Our target is peptide methionine sulfoxide reductase, from Bacteria.

Target sequence: MASGPKPQYLLRLDELTDGYSVVLYGNKKWGATKTTFTGGRSTKFYAEALDGSDFISLNLYRTRNGPKLKPCEMPAEKVIDFLKNYICFDQP

The binder is a 68-residue minibinder, and this is the starting design: SEEEEEEREDYVEIVKEILSDIAEAQPGSPAAEAALRILEALRERGDEALFEEYEEEVRRLIRRWEAA

Modelled complex:
Amino acid sequence: MASGPKPQYLLRLDELTDGYSVVLYGNKKWGATKTTFTGGRSTKFYAEALDGSDFISLNLYRTRNGPKLKPCEMPAEKVIDFLKNYICFDQP
Amino acid sequence: SEEEEEEREDYVEIVKEILSDIAEAQPGSPAAEAALRILEALRERGDEALFEEYEEEVRRLIRRWEAA
Repeated sequence: MASGPKPQYLLRLDELTDGYSVVLYGNKKWGATKTTFTGGRSTKFYAEALDGSDFISLNLYRTRNGPKLKPCEMPAEKVIDFLKNYICFDQP
Repeated sequence: SEEEEEEREDYVEIVKEILSDIAEAQPGSPAAEAALRILEALRERGDEALFEEYEEEVRRLIRRWEAA
């Protein structure tokens, strides 16, 4: 059975470690928090630029009919762009 | 239509996921107690109870959960 490829933003969300991490986006550092629930079917993601200039907030739910992206009072394009374009800030 | 049935199924599944998430994240809180009570009612009386009795309470819980 063939299915389409997963959207890149879902893959990038999955790549983040649960909990707090620092990422780069728009030439700024952001504090990002990823929390998973319901055995991994539900995700809450919040990120805030460390200079306080902006934030990202979303939930993702998975149903029998696929992933359902729920931005919190912001356009889907905003949260999708963040997820596609953040760069991991890897620190030893 | 099948699309309308899928959207309704997704809504019910998402509601149940959110109620479970609230109970997991905020154990013992008033929101968690409400979430568990509603989940039990849906289990005992079927998912239609969501639309017949709990829709306003659920919408308030979801709004607060998604804003948190």

Everything that follows, structures and outcomes alike, comes out of a computer model; none of it has been measured.

## K16E

The first mutant carries one edit, K16E. The prediction is a binder likely on par with the starting design, which stays the best design so far.

Residue 16 sits on the binder's first helix, the helix that supplies most of the contacts with the target. The lysine, though, has no steady contact with the target, and neither does the glutamate that replaces it. Reversing a charge is a drastic change on paper, but here it probably happens too far from the target to matter.

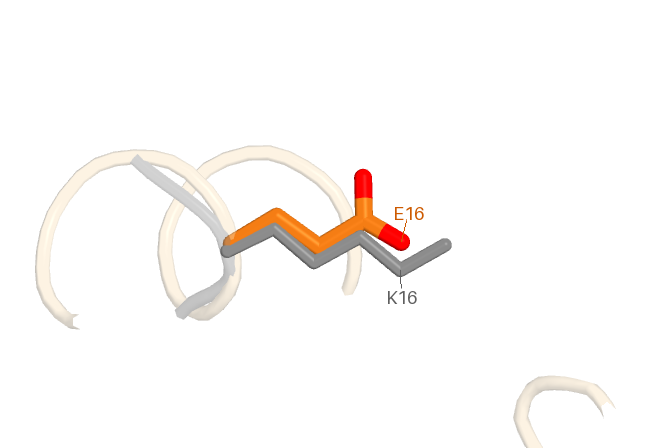
K16E in close-up, with the old side chain in gray and the new one in orange; target residues would be blue, but none is close enough to be drawn. In every panel, a dashed line is a polar contact in that particular model; the text counts only contacts that most of the models share.

## E24Y

Next, still on the starting design, comes E24Y. With this edit, the predicted association of the binder with the target seems to deteriorate, so the edit is dropped.

Glu24 lies further along the first helix. It rests against the target's Phe37, and its side chain hydrogen-bonds to the backbone of the target's Thr38. The tyrosine keeps neither contact. Nearby, binder Ala25 also leaves Phe37, while binder Glu66 picks up new contacts with the target's Asn59 and Tyr61. Those gains don't seem to make up for the loss. A likely reason is that tyrosine cannot replace the carboxylate that was bonding to Thr38.

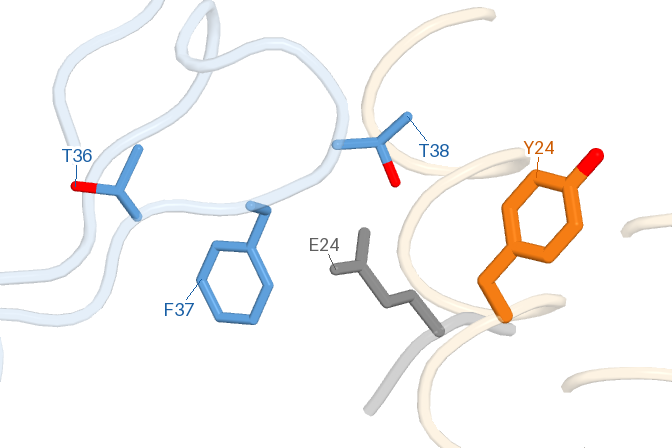
E24Y in close-up, with the target's Thr36, Phe37 and Thr38.

## D21Y

Now D21Y, again on the starting design. In terms of binding the target, this edit presumably makes the binder far inferior to the best design so far, and it is not kept.

Asp21 is one helical turn before Glu24. In the starting design it lies against the target's Phe37 and hydrogen-bonds to Thr38 and Ser42. With tyrosine there, the model can no longer settle on how the binder docks, so there are no new contacts to read. My inference is that a large aromatic ring is too big for a place that held a small acid.

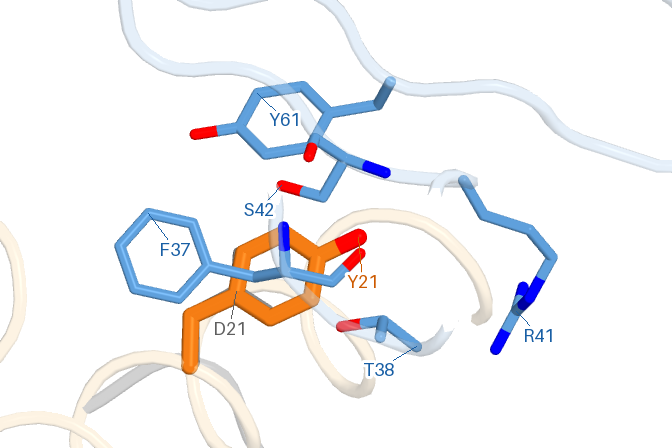
D21Y laid onto the earlier design's pose, with the target's Phe37, Thr38, Arg41, Ser42 and Tyr61.

## I14S

We stay with the starting design and try I14S. For this mutant, the predicted strength of binding shrinks sharply, and the edit goes no further.

Ile14 is in the middle of the first helix's contact face. It nestles against the target's Tyr61, Thr63 and the carbon chain of Lys68. Serine is smaller and polar, and with it the docked arrangement becomes unreliable in the model. The likely cause is lost greasy surface: serine has little to offer the ring of Tyr61.

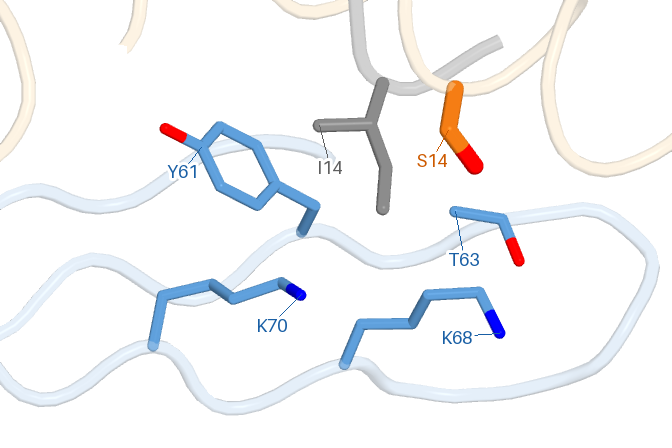
I14S in close-up, with the target's Tyr61, Thr63, Lys68 and Lys70.

## D21E

Back to position 21 with a gentler-looking edit, D21E. Once it is introduced, the binder becomes a much weaker binder by prediction, and the starting design remains the best so far.

The charge is the same and the side chain is just one carbon longer. Even so, the model loses its grip on the docked pose, and the contacts aspartate made with the target's Phe37, Thr38 and Ser42 can't be traced. Taken with D21Y, this suggests that extra length or bulk is poorly tolerated here. Keeping the negative charge is not enough.

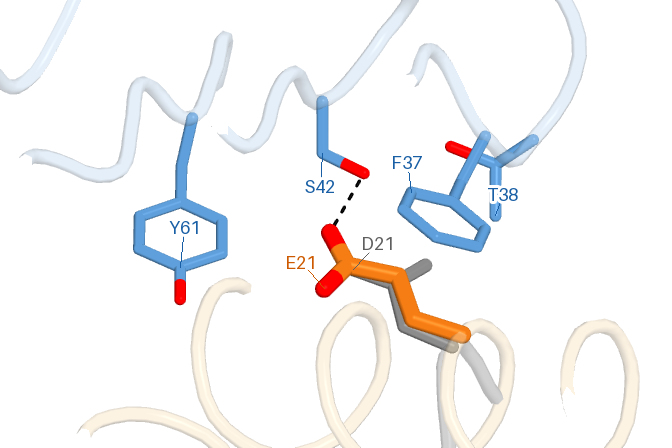
D21E in close-up, with the target's Phe37, Thr38, Ser42 and Tyr61.

## V12I, E13D and S20K

This mutant makes three edits at once on the first helix: V12I, E13D and S20K. The binder is likely tighter than the best design so far, according to the model, so all three are carried forward.

At position 13, aspartate does what glutamate did: it touches the target's Thr63, pairs with the charge of Arg64 and hydrogen-bonds to that arginine's backbone. Ile12 only grazes Arg64, and Lys20 has no steady contact. The clearer gain is at a residue nobody edited: binder Glu9 now forms a salt bridge with Arg64. Binder Glu17 also gains a hydrogen bond to the backbone of the target's Arg62, though it no longer lies against Arg41. An extra acid engaging Arg64 may explain the improvement, but the three edits came together and can't be credited separately.

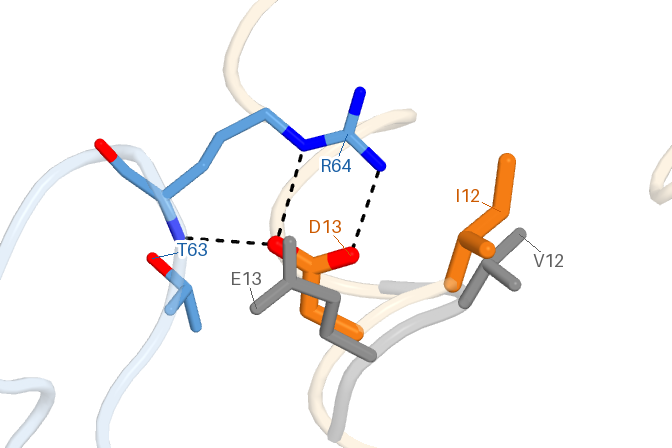
E13D and V12I in close-up, with the target's Thr63 and Arg64.

## E17K, I18A and E66G

On this new best design, three more edits go in together: E17K, I18A and E66G. With them, the predicted association with the target seems to deteriorate badly, and none is kept.

Before the edits, binder Glu17 pairs with the target's Arg41 and also contacts Tyr61 and Arg62. Binder Ile18 covers part of Tyr61, and Glu66, on the last helix, hydrogen-bonds to that same tyrosine. Afterward the model gives no dependable placement. Lysine would bring positive charge toward Arg41, while alanine and glycine remove side-chain surface near Tyr61. Any of these could hurt, and this mutant can't say which does.

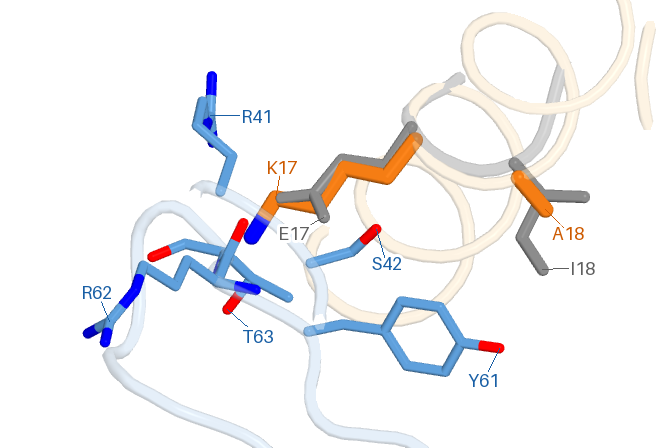
E17K and I18A laid onto the earlier design's pose, with the target's Arg41, Ser42, Tyr61, Arg62 and Thr63.

## D10N, I18E and K20R

Another triple: D10N, I18E and K20R. In terms of binding the target, these edits presumably make the binder far inferior to the best design so far, which stands unchanged.

Binder Asp10 forms a salt bridge with the target's Lys68 and hydrogen-bonds to Thr63 and Asn65. Asparagine is nearly the same shape but carries no charge. Binder Ile18 lies on Tyr61, where glutamate would put a charge against an aromatic ring. Lys20 had no steady contact to lose. The docked pose dissolves in the model, plausibly through the first two edits, though nothing here separates them.

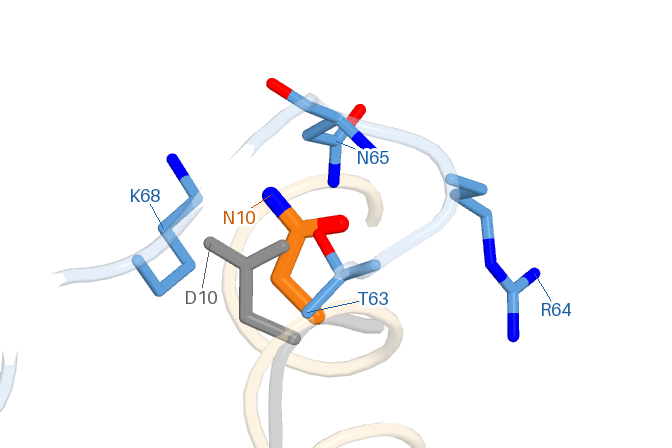
D10N laid onto the earlier design's pose, with the target's Thr63, Arg64, Asn65 and Lys68.

## E9K

Now a single edit, E9K. For this mutant, the predicted strength of binding shrinks by a wide margin, and the glutamate stays.

In the best design so far, Glu9 forms a salt bridge with the target's Arg64 and hydrogen-bonds to Asn65. Lysine reverses the charge, and the model cannot place the binder with confidence. The simplest inference is repulsion: a positive side chain now faces a positive arginine.

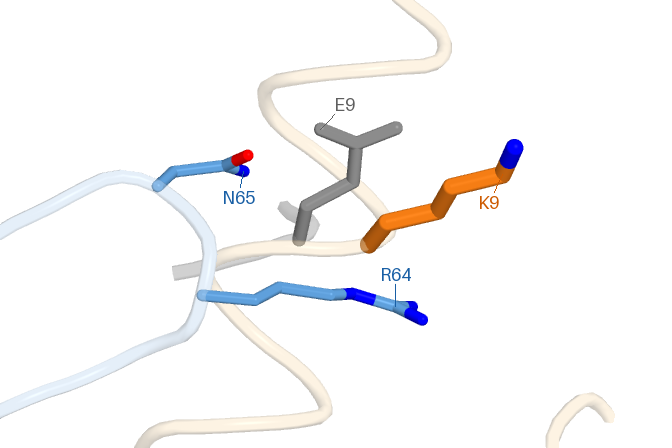
E9K in close-up, with the target's Arg64 and Asn65.

## A67I

We move to the last helix for A67I. Once it is introduced, the binder becomes neither a tighter nor a weaker binder by prediction, and the edit is not adopted.

Neither alanine nor isoleucine at position 67 has a steady contact with the target. Two neighbors do shift: binder Glu17 lets go of Arg62, and Glu66 no longer lies against Tyr61. Those small losses appear to cost little. The added greasy bulk probably brings nothing because it has no target surface to cover.

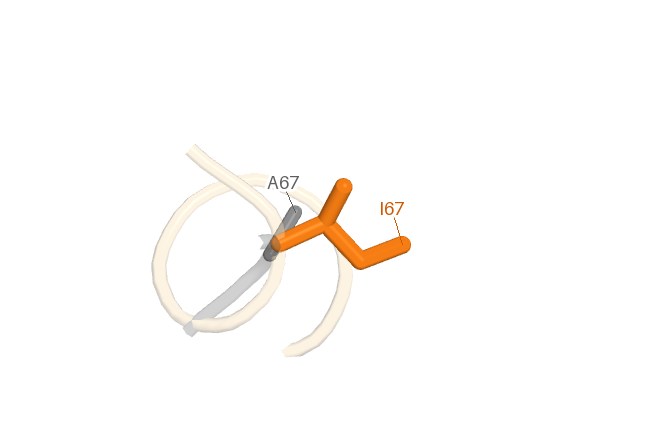
A67I in close-up; no target residue is close enough to be drawn.

## E9A, I18F and E66K

Three edits again: E9A, I18F and E66K. The prediction is a binder likely far looser than the best design so far, so all three are left behind.

Alanine at 9 gives up the salt bridge with the target's Arg64. Phenylalanine at 18 enlarges the side chain that sits on Tyr61. Lysine at 66 replaces the acid that hydrogen-bonds to Tyr61. The model again finds no trustworthy pose. Since E9K alone also fails, losing the acid at 9 is a reasonable suspect, but the other two edits can't be cleared.

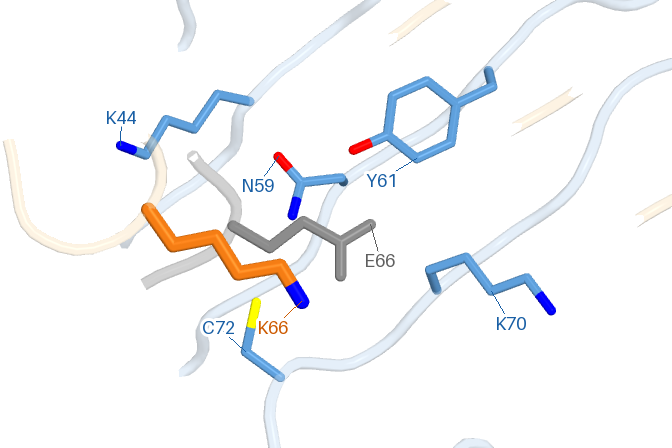
E66K in close-up, with the target's Lys44, Asn59, Tyr61, Lys70 and Cys72.

## A68Q

The binder's final residue is next, with A68Q. With this edit, the association with the target seems to hold in the prediction, and the best design so far is unchanged.

Ala68 has no steady contact with the target. Glutamine reaches far enough to brush Lys44, but only just. A contact that faint, at the loose end of the chain, probably adds too little to register.

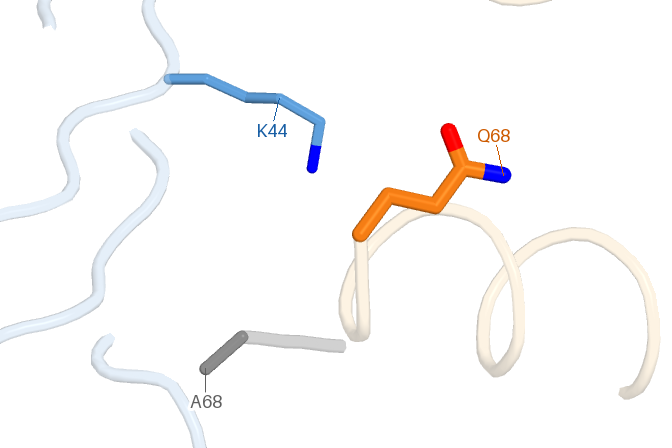
A68Q, with the old binder laid onto the new pose and the target's Lys44.

## I14F

We return to position 14, this time with I14F. In terms of binding the target, the edit presumably makes the binder far inferior to the best design so far, and isoleucine stays.

Serine failed here by being small and polar, but phenylalanine is neither. Still, the model loses the pose in which Ile14 met the target's Tyr61, Thr63 and Lys68. Together the two mutants suggest that this spot wants a greasy side chain of moderate size, and that a bulky ring overfills it.

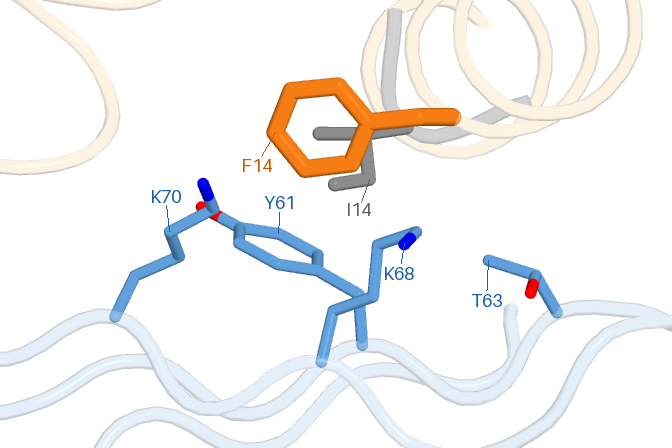
I14F in close-up, with the target's Tyr61, Thr63, Lys68 and Lys70.

## E17I

Now E17I, on its own. For this mutant, the predicted strength of binding grows, and the edit joins the best design so far.

On paper there is much to lose: Glu17 has a salt bridge with the target's Arg41 and a hydrogen bond to the backbone of Arg62. Isoleucine gives up both and lies against Ser42 and Tyr61 instead. Around it, the backbone of binder Asp21 bonds to Thr38, Lys20 touches Thr38 but ends up near the like-charged Arg41, and Glu24 loses its hydrogen bond to Thr38. The likely lesson is that greasy contact with Tyr61 is worth more here than the charge pair it replaces.

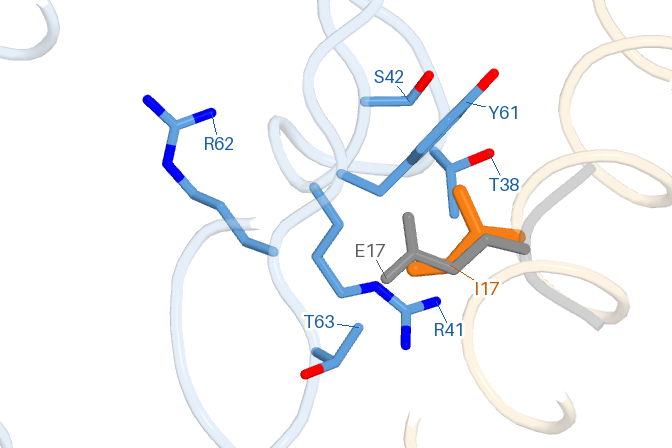
E17I in close-up, with the target's Thr38, Arg41, Ser42, Tyr61, Arg62 and Thr63.

## D10H

Position 10 comes back with D10H. Once it is introduced, the binder becomes a much weaker binder by prediction, and aspartate is retained.

This time there is a pose to look at, but the binder has shifted. His10 lies against the target's Phe37, Ser42 and Asn59 and hydrogen-bonds to Ser42, well away from Asp10's old partners, Thr63, Asn65 and Lys68. Binder Glu6 and Glu9 also lose their contacts with Asn65 and Arg64. Histidine can't supply the negative charge that paired with Lys68, which may be why the old arrangement gives way.

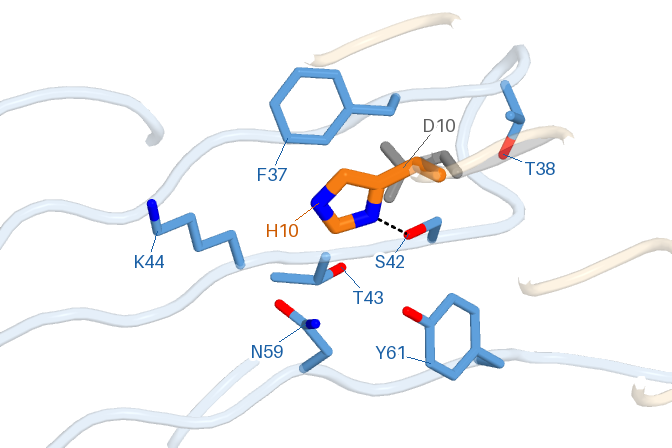
D10H, with the old binder laid onto the new pose and the target's Phe37, Thr38, Ser42, Thr43, Lys44, Asn59 and Tyr61.

## K16E, on the newer design

We have seen K16E before, on the starting design; here it is again on the improved one. The binder is likely on par with the best design so far, by prediction, and lysine stays.

As before, neither side chain has a steady contact with the target. The background has changed, but position 16 still appears to lie outside the interface.

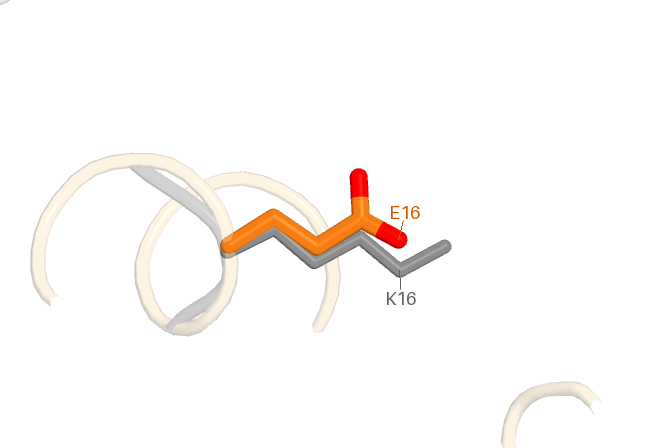
K16E on the newer design; no target residue is close enough to be drawn.

## D21P

Position 21 once more, with D21P. With this edit, the predicted association with the target seems to improve, and proline is carried forward.

Asp21 had hydrogen bonds to the target's Thr38 and Ser42. Pro21 keeps only its contact with Phe37. Elsewhere, the backbone of binder Ile17 now bonds to Thr38, and that of Glu66 bonds to Asn59, while Asp10 and Ile14 each give up some packing. Proline is compact and nonpolar, which plausibly suits Phe37 and avoids the extra reach of glutamate or tyrosine. Still, proline usually sits badly within a helix, and the contacts don't fully explain the gain.

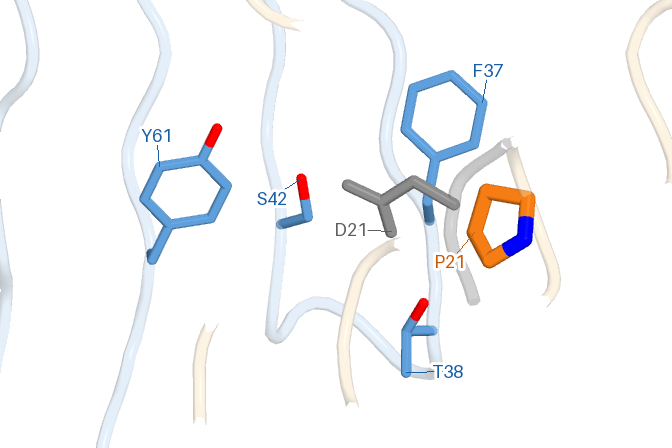
D21P in close-up, with the target's Phe37, Thr38, Ser42 and Tyr61.

## I17L

Next is I17L, on the design with proline. In terms of binding the target, it presumably leaves the binder on par with the best design so far, and isoleucine stays.

Leucine keeps the backbone bond to the target's Thr38 and still covers Thr38, Arg41 and Tyr61, losing only Ser42. Binder Glu66 also drops its backbone bond to Asn59. The two side chains are equally greasy and equal in size, so a near tie is unsurprising.

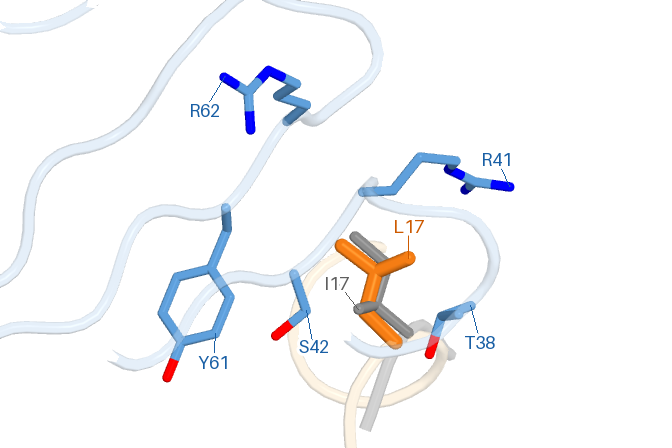
I17L in close-up, with the target's Thr38, Arg41, Ser42, Tyr61 and Arg62.

## R45N

The last mutant is R45N, on the second helix. The predicted strength of binding persists, and the edit is not taken up.

Neither arginine nor asparagine has a steady contact with the target. Removing a positive charge this far from the interface probably has little to act on.

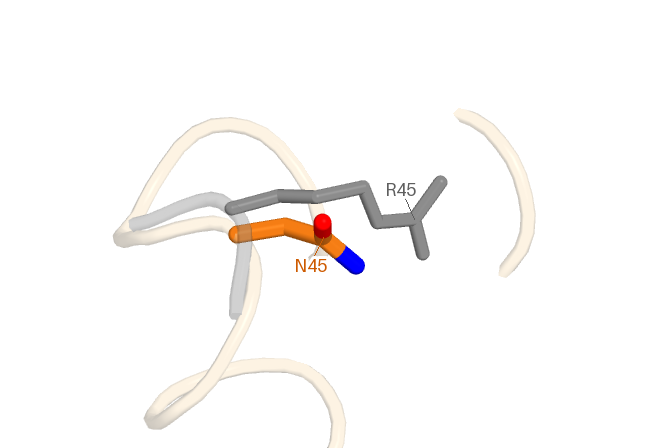
R45N in close-up; no target residue is close enough to be drawn.

The best design overall is therefore the D21P mutant, which carries V12I, E13D, S20K, E17I and D21P. It is predicted to bind far better than the starting design.

Final sequence: SEEEEEEREDYIDIVKIILKPIAEAQPGSPAAEAALRILEALRERGDEALFEEYEEEVRRLIRRWEAA

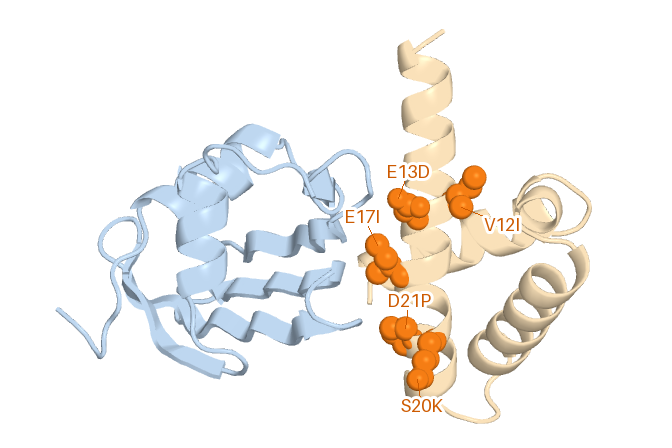
The whole final complex, with the target in pale blue, the binder in pale orange, and the side chains that differ from the start as orange spheres.

## What this target wants from a binder

The predictions favor a first helix with two kinds of surface. Its early part should be acidic, because the target offers Arg64 and Lys68 there. Keep aspartate at 10: histidine fails alone, and asparagine fails in company. Keep glutamate at 9, where lysine fails alone. At 13, either acid can hold Arg64. Glu6 also reaches Asn65 and Lys68 in the final model, though it was never varied.

Further along, the helix should turn greasy to meet Tyr61. Position 14 favors isoleucine over both serine and phenylalanine. Position 17 favors isoleucine or leucine over glutamate. Ile18 looks worth keeping, though its replacements were only tried alongside other edits.

Near Phe37, position 21 favors compact proline; glutamate and tyrosine both did badly there, though on an earlier background. Glu24 is better left alone than swapped for tyrosine. On the last helix, Trp65 covers Phe37 and Lys44, and Glu66 bonds to Tyr61 and Asn59. Trp65 was never tested, and Glu66 never in isolation.

The things to avoid are positive charge facing Arg64, and oversized side chains at 14 or 21. Edits at 16, 45, 67 and 68 are predicted to change little, so they are poor places to look for tighter binding.